Mutations in a designed minibinder against a bacterial DUF309 domain-containing protein

The target is a DUF309 domain-containing protein from Bacteria, and the binder is a minibinder of 72 residues.

Target sequence: MLNLAVPPWNALARGADLFNRGLHFDAHEVWEELWLELEDEPRLFVQGLIQLAAAGHKAFVQHQPRGCVKLLRSALEKLEAAPRDFLGIETRSFLRAVRRMLAEAERWNDGEIAGLHRTLMPRVVLIGPPAVGEE

Starting binder sequence: MKRIKLSPEQLAEIKELAKDPKNAEELRRLLREYAEANGYPPFDVEEVFDDDDDDEVSVFGDGGFYFFEVEQ

Computed backbone of the complex, before any changes:
């Protein structure tokens, strides 16, 4: 059981909170701290989260469609490689949201729409409460 | 936070190299060189994310994100 209350996994929850509040740049920094400690599939998945956060920053702070699309494509590739319900995230609904955001970002980059609506940004919902020595 | 300050000419050079995958080795070497000139340890470049008309290129490497940007 993943314990989100203790290091290094508490950074996953801290980053998710920042991410869901729209503080994407701060989220990526917190998640990088976690990422440095990880290996294998968890490292790849968290890299995907970091790059998704960076895409949010490109979209909503910098307003750069090409950079946003490139980051989303790279993020999705890494996130799609994960097993189901990975790291406390229900991955099917999460990936669906990321794919929808990418599709709209591609339309933005092609000039079909003028920008992205903030509601297209996926939410990172962690399944279950953080536990101290349980689950 | 890894920010690498560049001249406009240096950033333009990076963006030009990034246009063609054949330049990947040269681009990686140049990015490492600029990061080291800004006091960061050597790093391996994994992915480069160029911007449209922005004065920034985002780079992901073995230390996380590095932001190469024009000095204000």
């Amino acid at each position: 059981m993943l314990n989100l209350a203790v290091p290094p996994w508490n950074a996953l929850a801290r980053g998710a909170d920042l991410f869901n509040r729209g503080l994407h740049f701060d989220a990526h920094e917190v998640w990088e701290e976690l990422w440095l400690e990880l290996e294998d599939e968890p490292r790849l998945f968290v890299q995907g989260l970091i790059q998704l956060a960076a895409a949010g920053h490109k979209a909503f702070v910098q307003h750069q469609p090409r950079g946003c699309v490139k980051l989303l494509r790279s993020a999705l590739e890494k996130l799609e490689a994960a097993p189901r319900d990975f790291l406390g995230i229900e991955t099917r609904s999460f990936l669906r949201a990321v794919r929808r955001m990418l599709a709209e970002a591609e339309r933005w980059n092609d000039g079909e729409i003028a920008g992205l609506h903030r509601t297209l940004m996926p939410r990172v919902v962690l399944i279950g409460p953080p536990a101290v020595g349980e689950e | 936070m890894k920010r690498i300050k560049l001249s406009p000419e240096q950033l333009a050079e990076i963006k030009e190299l990034a246009k063609d995958p054949k330049n990947a080795e040269e681009l990686r070497r140049l990015l490492r060189e600029y990061a080291e000139a800004n006091g960061y340890p050597p790093f391996d470049v994994e992915e480069v994310f160029d911007d449209d008309d922005d004065d920034e290129v985002s780079v992901f490497g073995d230390g996380g994100f590095y932001f190469f940007e024009v000095e204000q």

The site on the target is formed mostly by helices. Target residues Phe25, Trp35, Ile50, Ala54 and Leu71 offer nonpolar surface, while Arg43, Lys58, Arg66, Lys70 and Lys78 make much of the rim positively charged. Glu32 is an acidic exception, and several glutamines add hydrogen-bonding groups. The binder meets the nonpolar surface with Phe60, Phe65 and Phe67 on its strands, and the basic residues with Glu47, Glu56 and a run of aspartates from Asp50 to Asp54. All structures here are models, and the effect of each mutation was worked out by comparing a structure predictor's interface scores, not by experiment. Each candidate below is built from the working design, meaning the best one so far.

The first candidate combines F49Y and D50H. In the working design, binder Phe49 lies on strand 2 against target Lys70, Leu71 and Ser74, and Asp50, in the adjoining loop, forms salt bridges with Arg66 and Lys70. The candidate is expected to be a far weaker binder, so the working design is unchanged. The model no longer places the two proteins together with confidence, and no new contacts can be read. Replacing the acid at position 50 probably gives up favorable charge pairing with the two basic residues.

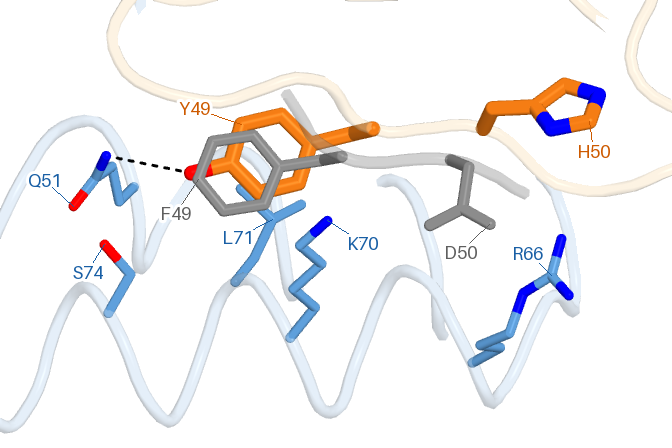
Close-up of F49Y and D50H, with the old side chains gray, the new ones orange and target residues Gln51, Arg66, Lys70, Leu71 and Ser74 blue. These views use one predicted model apiece and draw its polar contacts as dashes; the text follows the consensus of the predictions, so the two can differ.

The next candidate carries D52S and F65I. Asp52 sits in the acidic loop against target Arg66. Phe65, on strand 4, covers His28, Ile50, Gln51, Ala54 and Leu71, and its backbone hydrogen-bonds to Glu32. The pair is predicted to bind far more weakly and is not kept. Ser52 makes only slight contact, and Ile65 touches Glu32, Trp35 and Ile50 without the backbone bond. New salt bridges from Glu46 to Arg43 and from Asp53 to Arg66 do not make up for this. The smaller, non-aromatic residue at 65 may cover too little of the pocket.

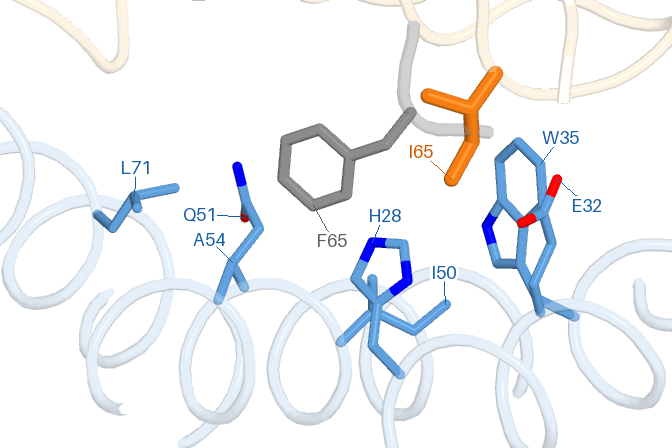
Close-up of F65I with target residues His28, Glu32, Trp35, Ile50, Gln51, Ala54 and Leu71.

M1R and F60W come next. Met1, at the binder's start, rests on target Phe25, and Phe60, on strand 3, packs against Trp35 and Gln47. With both mutations the design is expected to be a stronger binder, and both are carried forward. Arg1 keeps its contact with Phe25 and adds a salt bridge to Glu29, while Trp60 keeps both neighbors and also reaches Ile50. The larger aromatic surface and the new charge pair are both plausible sources of the gain, which cannot be divided between them.

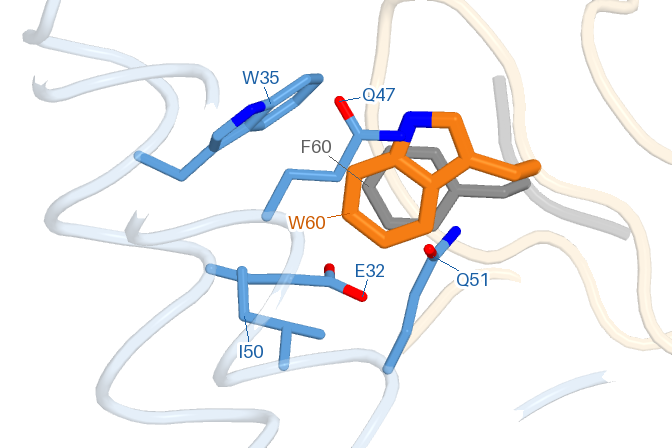
Close-up of F60W with target residues Glu32, Trp35, Gln47, Ile50 and Gln51.

F49M and D53N are then introduced together. Phe49 still packs on Lys70, Leu71 and Ser74, and Asp53 lies against Gln64, to which its backbone also hydrogen-bonds. This candidate is predicted to be a much weaker binder, and neither mutation is retained. Met49 touches only Leu71, Asn53 loses its hydrogen bond, and the neighboring Asp50 no longer pairs with Arg66. Losing the aromatic ring at 49 is a likely contributor, though Asn53 may share the blame.

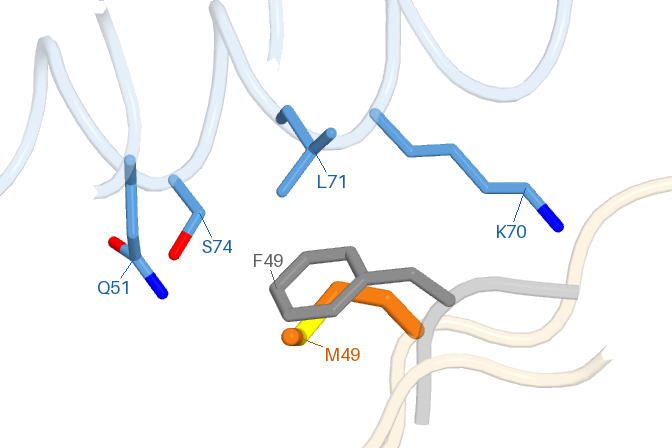
Close-up of F49M with target residues Gln51, Lys70, Leu71 and Ser74.

Another candidate pairs E56T with F67E. On strand 3, Glu56 forms a salt bridge with target Lys58, and on strand 4, Phe67 packs against Phe25. Modelled binding is weaker, by a plain margin, and the working design stands. Neither Thr56 nor Glu67 holds a steady contact, and Arg1 exchanges its salt bridge with Glu29 for a hydrogen bond to His28. The simplest reading is that one mutation removes a charge facing a lysine and the other puts a charge beside a phenylalanine.

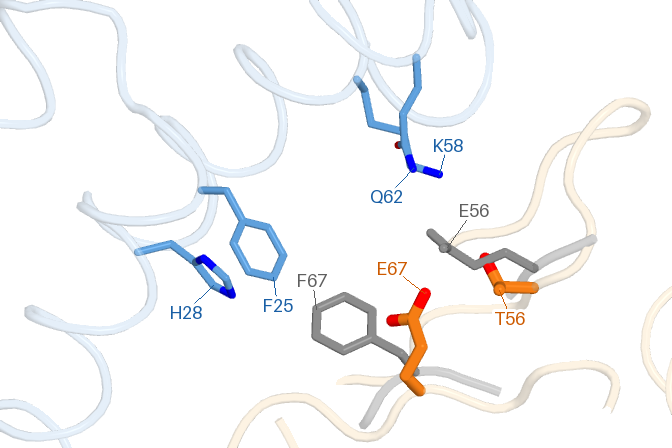
Close-up of E56T and F67E with target residues Phe25, His28, Lys58 and Gln62.

L11M and F65L follow. Leu11, on the binder's helix, has no steady contact with the target, whereas Phe65 covers His28, Ile50, Gln51, Ala54 and Leu71 and bonds through its backbone to Glu32. The result is expected to be a stronger binder, and both mutations join the working design. Leu65 packs only on His28 but keeps the backbone bond. Glu56 now hydrogen-bonds to Gln62 and Phe67 also reaches His28, while Arg1 loses its contacts with Phe25 and Glu29. With fewer contacts at 65, the listed interactions do not clearly explain the improvement.

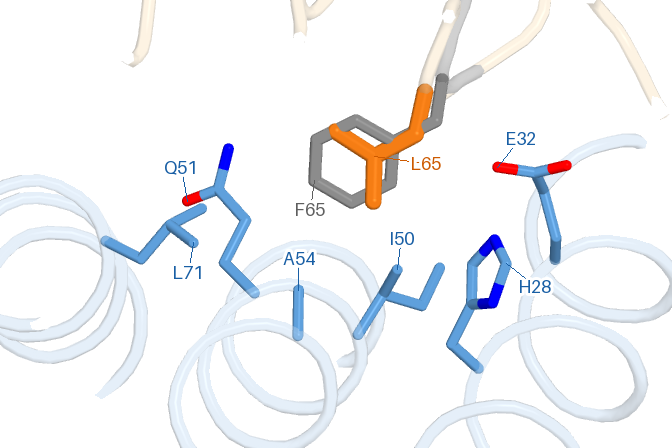
Close-up of F65L with target residues His28, Glu32, Ile50, Gln51, Ala54 and Leu71.

D53S and G63Q are tried on this design. Asp53 lies against target Gln64 and bonds to it through its backbone, and Gly63, in a loop, only grazes Glu32, Trp35 and Leu36. The candidate is predicted to bind more strongly, and both mutations are kept. Ser53 preserves the backbone bond, and Gln63 grazes the same three residues as before. So little changes in the contacts that they give no reason for the gain.

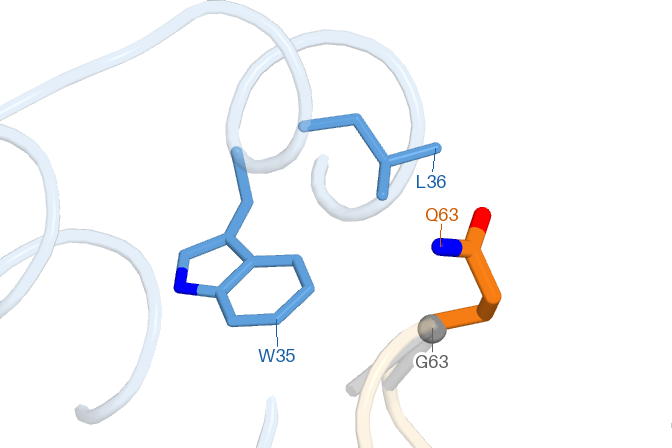
Close-up of G63Q with target residues Trp35 and Leu36.

D51Q and L65R make up the following candidate. Asp51 forms a salt bridge with target Lys58, lies against Gln64 and hydrogen-bonds through its backbone to Arg66; Leu65 packs on His28 and bonds through its backbone to Glu32. Binding is expected to be far weaker, and the mutations are dropped. The predicted complex is too uncertain to show what replaces these contacts. Neutral Gln51 cannot form the salt bridge with Lys58, which may account for part of the loss.

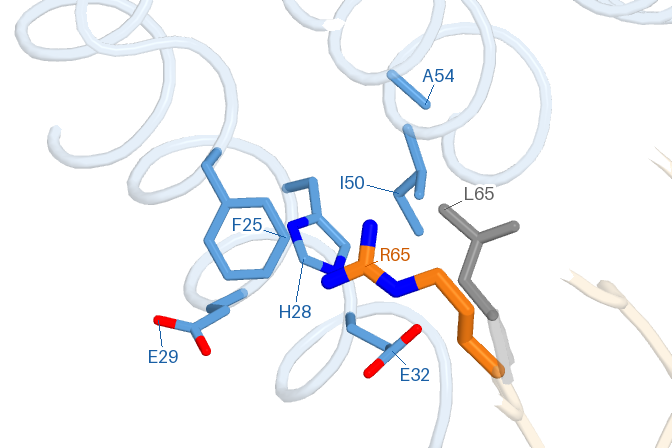
Close-up of L65R, laid onto the earlier design's pose, with target residues Phe25, His28, Glu29, Glu32, Ile50 and Ala54.

With E47K and D50N, two acidic positions change at once. Glu47, on strand 2, hydrogen-bonds to target Gln47, Gln51 and Ser74 and forms a salt bridge with Lys78. Asp50 pairs with Arg66 and Lys70. The model expects a much weaker binder, and the working design is left alone. It gives no dependable placement for Lys47 or Asn50. A lysine at 47 would bring positive charge toward Lys78, a probable source of repulsion.

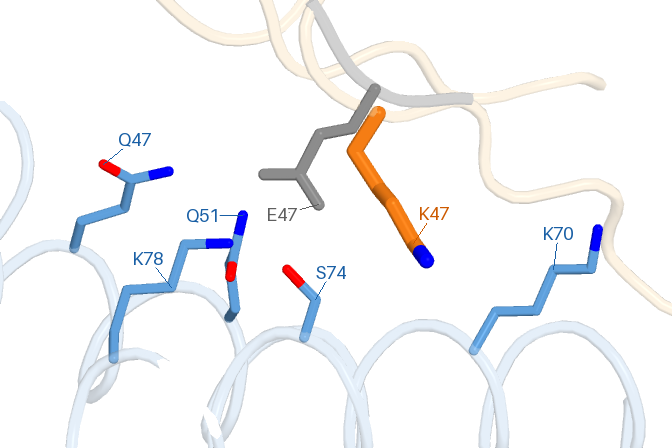
Close-up of E47K, laid onto the earlier design's pose, with target residues Gln47, Gln51, Lys70, Ser74 and Lys78.

D50E and D52W return to the acidic loop. Asp50 still pairs with target Arg66 and Lys70, and Asp52 has a salt bridge with Arg66 and a backbone hydrogen bond to Gln64. Together the mutations are predicted to weaken binding greatly, and neither is adopted. No reliable interface remains to be described. Since Glu50 keeps its negative charge, the loss of charge at 52 is one plausible cause, but the longer side chain at 50 may also fit poorly.

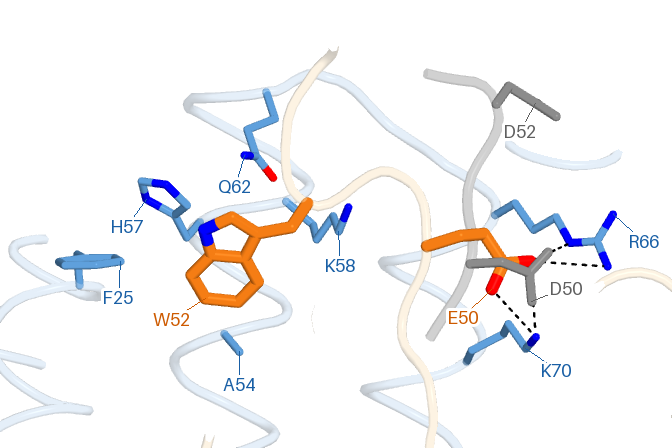
Close-up of D50E and D52W with target residues Phe25, Ala54, His57, Lys58, Gln62, Arg66 and Lys70.

The next pair is K2F and Q63A. Lys2, near the start of the chain, forms a salt bridge with target Glu32, and Gln63 makes slight contact with Glu32, Trp35 and Leu36. This candidate is expected to be a far weaker binder, leaving the working design in place. Phe2 has no steady contact, while Ala63 grazes the same residues as Gln63. The lost pairing with Glu32 is the clearer change, although the two mutations are not separated.

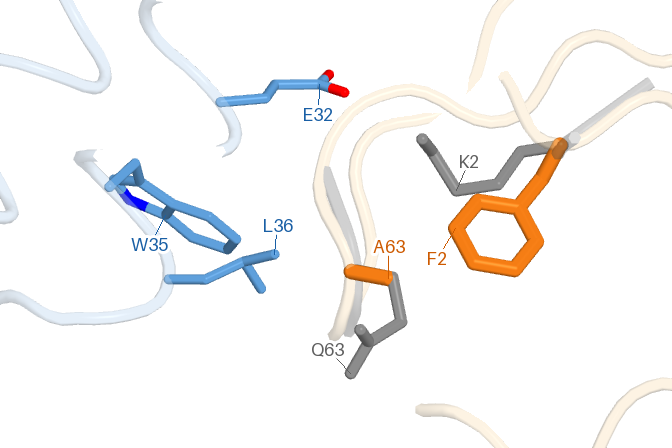
Close-up of Q63A and K2F with target residues Glu32, Trp35 and Leu36.

S58A and D62S are considered together. Ser58, on strand 3, only grazes target Lys58, and Asp62, in a loop, lies at the edge of Trp35, Leu36 and Arg43. Predicted binding falls sharply, and both residues stay as they were. The binder shifts on the target: Ala58 has no steady contact, Ser62 grazes only Arg43, and the salt bridges of Lys2 and Asp50 are lost. Removing a negative charge near Arg43 may contribute, but the shift makes the cause hard to trace.

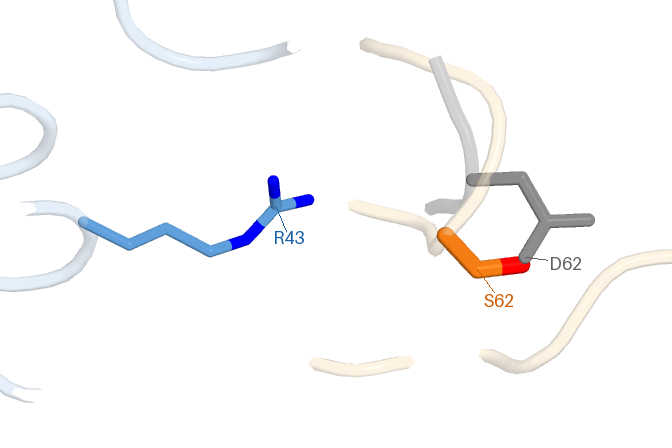
Close-up of D62S, with the old binder laid onto the new pose, and target residue Arg43.

D51N and L65E alter two positions already examined. Asp51 carries the salt bridge to target Lys58 and the backbone bond to Arg66, and Leu65 sits on His28 with its backbone bonded to Glu32. The candidate is modelled as a far weaker binder, so the working design remains. Its interface cannot be resolved with confidence. Glu65 would place a second negative charge near Glu32, which is likely to be unfavorable, and Asn51 lacks the charge that pairs with Lys58.

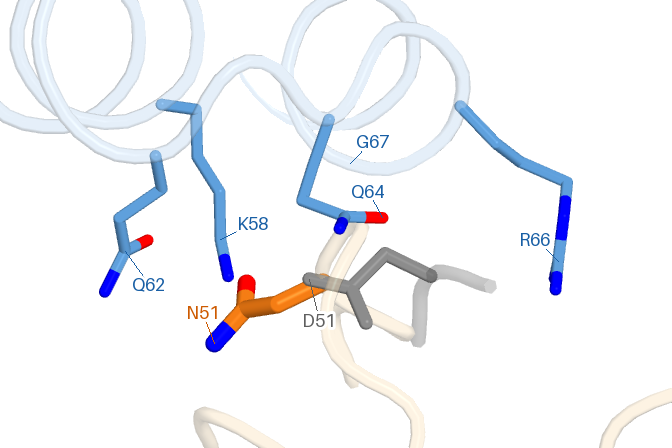
Close-up of D51N, laid onto the earlier design's pose, with target residues Lys58, Gln62, Gln64, Arg66 and Gly67.

R1M and L65F restore two residues of the starting design. Arg1 now has no steady contact, and Leu65 packs on target His28 while its backbone bonds to Glu32. The candidate is expected to be about as strong a binder as the working design, which is therefore retained. Met1 packs on Phe25, and Phe65 regains Ile50, Gln51, Ala54 and Leu71 while keeping the contacts of Leu65. Trp60 loses its contact with Gln51. The added contacts bring no predicted advantage, and the model does not show why.

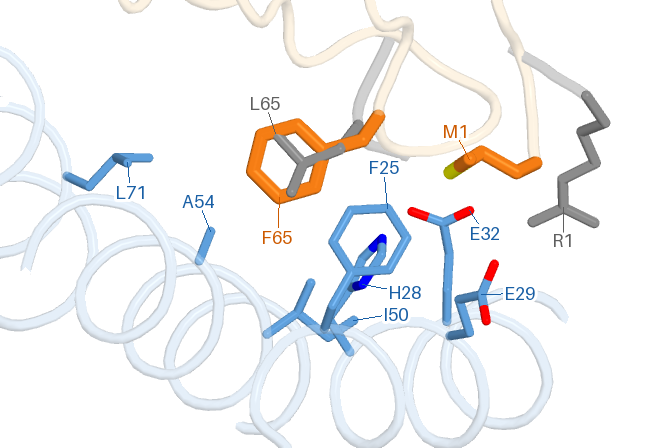
Close-up of L65F and R1M with target residues Phe25, His28, Glu29, Glu32, Ile50, Ala54 and Leu71.

R3Y and L65V are combined next. Arg3, on strand 1, lightly touches target Phe25, and Leu65 has its usual contacts with His28 and Glu32. A much weaker binder is predicted, and the mutations are discarded. Tyr3 has no steady contact, and Val65 packs on Trp35 instead of His28 and loses the backbone bond. Lys2 also loses its salt bridge with Glu32, although Arg1 regains Phe25 and Glu29. Valine is smaller than leucine and may fill the pocket less well.

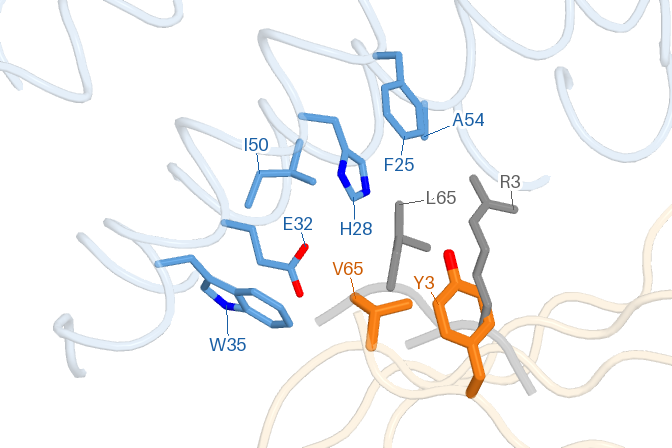
Close-up of L65V and R3Y with target residues Phe25, His28, Glu32, Trp35, Ile50 and Ala54.

K2N and F49I affect both ends of the interface. Lys2 holds its salt bridge with target Glu32, and Phe49 packs on Lys70, Leu71 and Ser74. The pair is expected to make a far weaker binder, and neither mutation is carried on. The contacts of Asn2 and Ile49 cannot be assigned with confidence. The exchange removes both a positive charge facing Glu32 and an aromatic ring at 49, and either loss could matter.

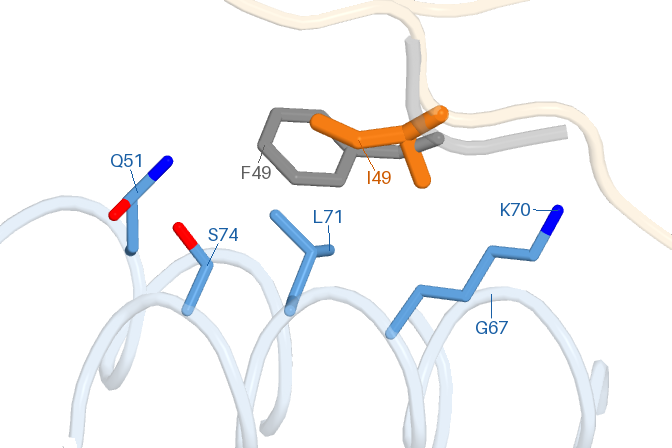
Close-up of F49I with target residues Gln51, Gly67, Lys70, Leu71 and Ser74.

R3I is joined to D51Q. Arg3 brushes target Phe25, and Asp51 contacts Lys58, Gln64 and Arg66 as before. Binding is again predicted to be far weaker, and the working design does not change. Ile3 has no steady contact. Gln51 hydrogen-bonds to Lys58 and keeps the backbone bond to Arg66, but the salt bridges from Asp50 to Lys70 and from Asp52 to Arg66 disappear. A neutral hydrogen bond is probably a poor substitute for the charge pair at 51.

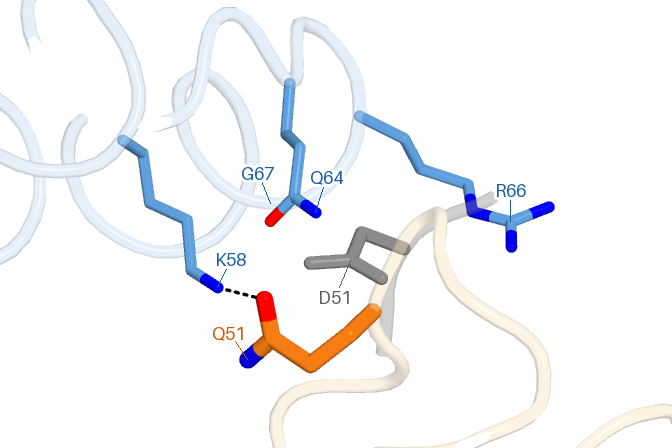
Close-up of D51Q with target residues Lys58, Gln64, Arg66 and Gly67.

D62E and L65M make smaller changes in chemistry. Asp62 grazes target Trp35, Leu36 and Arg43, and Leu65 packs on His28 with its backbone bonded to Glu32. The candidate is expected to be a weaker binder, though not drastically so, and is set aside. Glu62 still grazes Trp35 and Arg43, and position 65 keeps its backbone bond, but Met65 no longer packs on His28. That lost contact may explain part of the decline.

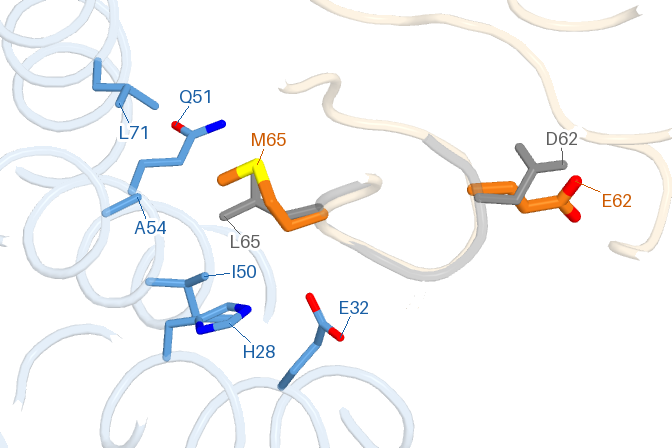
Close-up of L65M and D62E with target residues His28, Glu32, Ile50, Gln51, Ala54 and Leu71.

W60T and G64H complete the series. Trp60 packs on target Trp35, Gln47, Ile50 and Gln51, and Gly64, in a loop, barely meets Glu32 and Trp35. Predicted binding is far weaker, and neither mutation is accepted. The complex is no longer modelled with confidence, so the contacts of Thr60 and His64 are unknown. Threonine is small and has no aromatic ring, so it probably cannot cover the surface that Trp60 does.

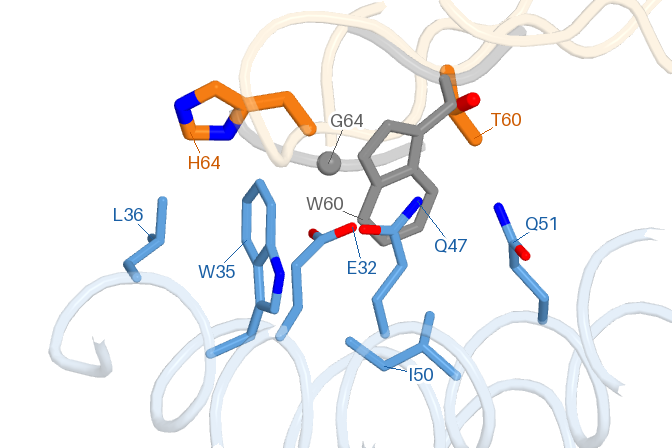
Close-up of W60T and G64H, laid onto the earlier design's pose, with target residues Glu32, Trp35, Leu36, Gln47, Ile50 and Gln51.

The overall best is thus the working design that carries M1R, L11M, D53S, F60W, G63Q and F65L. It is expected to be a far stronger binder than the starting design.

Final binder sequence: RKRIKLSPEQMAEIKELAKDPKNAEELRRLLREYAEANGYPPFDVEEVFDDDSDDEVSVWGDQGLYFFEVEQ

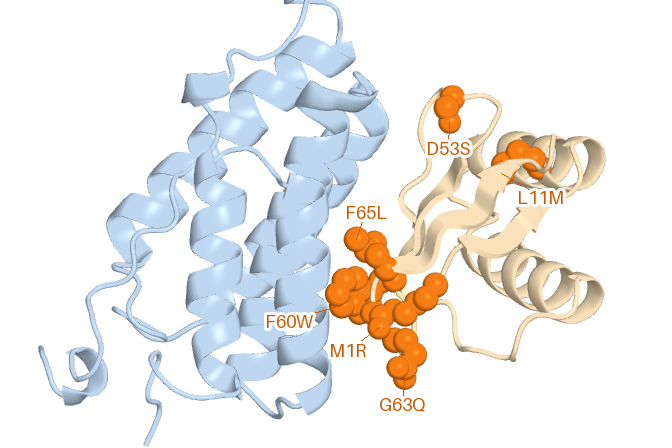
The whole final complex, with the target pale blue, the binder pale orange and the side chains that differ from the start shown as orange spheres.

Taken together, the predictions favor a binder that matches this target's two kinds of surface. Against the basic rim they favor acidic side chains: Glu47 facing Lys78, Asp50 facing Arg66 and Lys70, Asp51 facing Lys58, and Asp52 facing Arg66. Every neutral or basic replacement tried at these four positions belongs to a much weaker candidate, as does the longer acid at 50, although each was tested with a partner mutation. Lys2 is the counterpart on the other side, where a positive charge suits target Glu32. Position 53 is different, since serine is accepted there and keeps the backbone bond to Gln64.

On the nonpolar surface, position 60 appears to want a large aromatic residue, with tryptophan favored over phenylalanine in a paired test. Phe49 is best left alone, as tyrosine, methionine and isoleucine all appear in much weaker candidates. Position 65 suits leucine or phenylalanine about equally, while isoleucine, valine, methionine and charged residues all accompany losses. Phe67 probably helps by covering Phe25. The mutations to avoid are therefore those that neutralize or reverse the charges facing Lys58, Arg66, Lys70, Lys78 and Glu32, and those that shrink Trp60 or put a charge at 65. Because every candidate changed two positions, these lessons are firmest where several different partners point the same way, as at 49, 51 and 65, and more tentative at 56, 62, 63 and 67.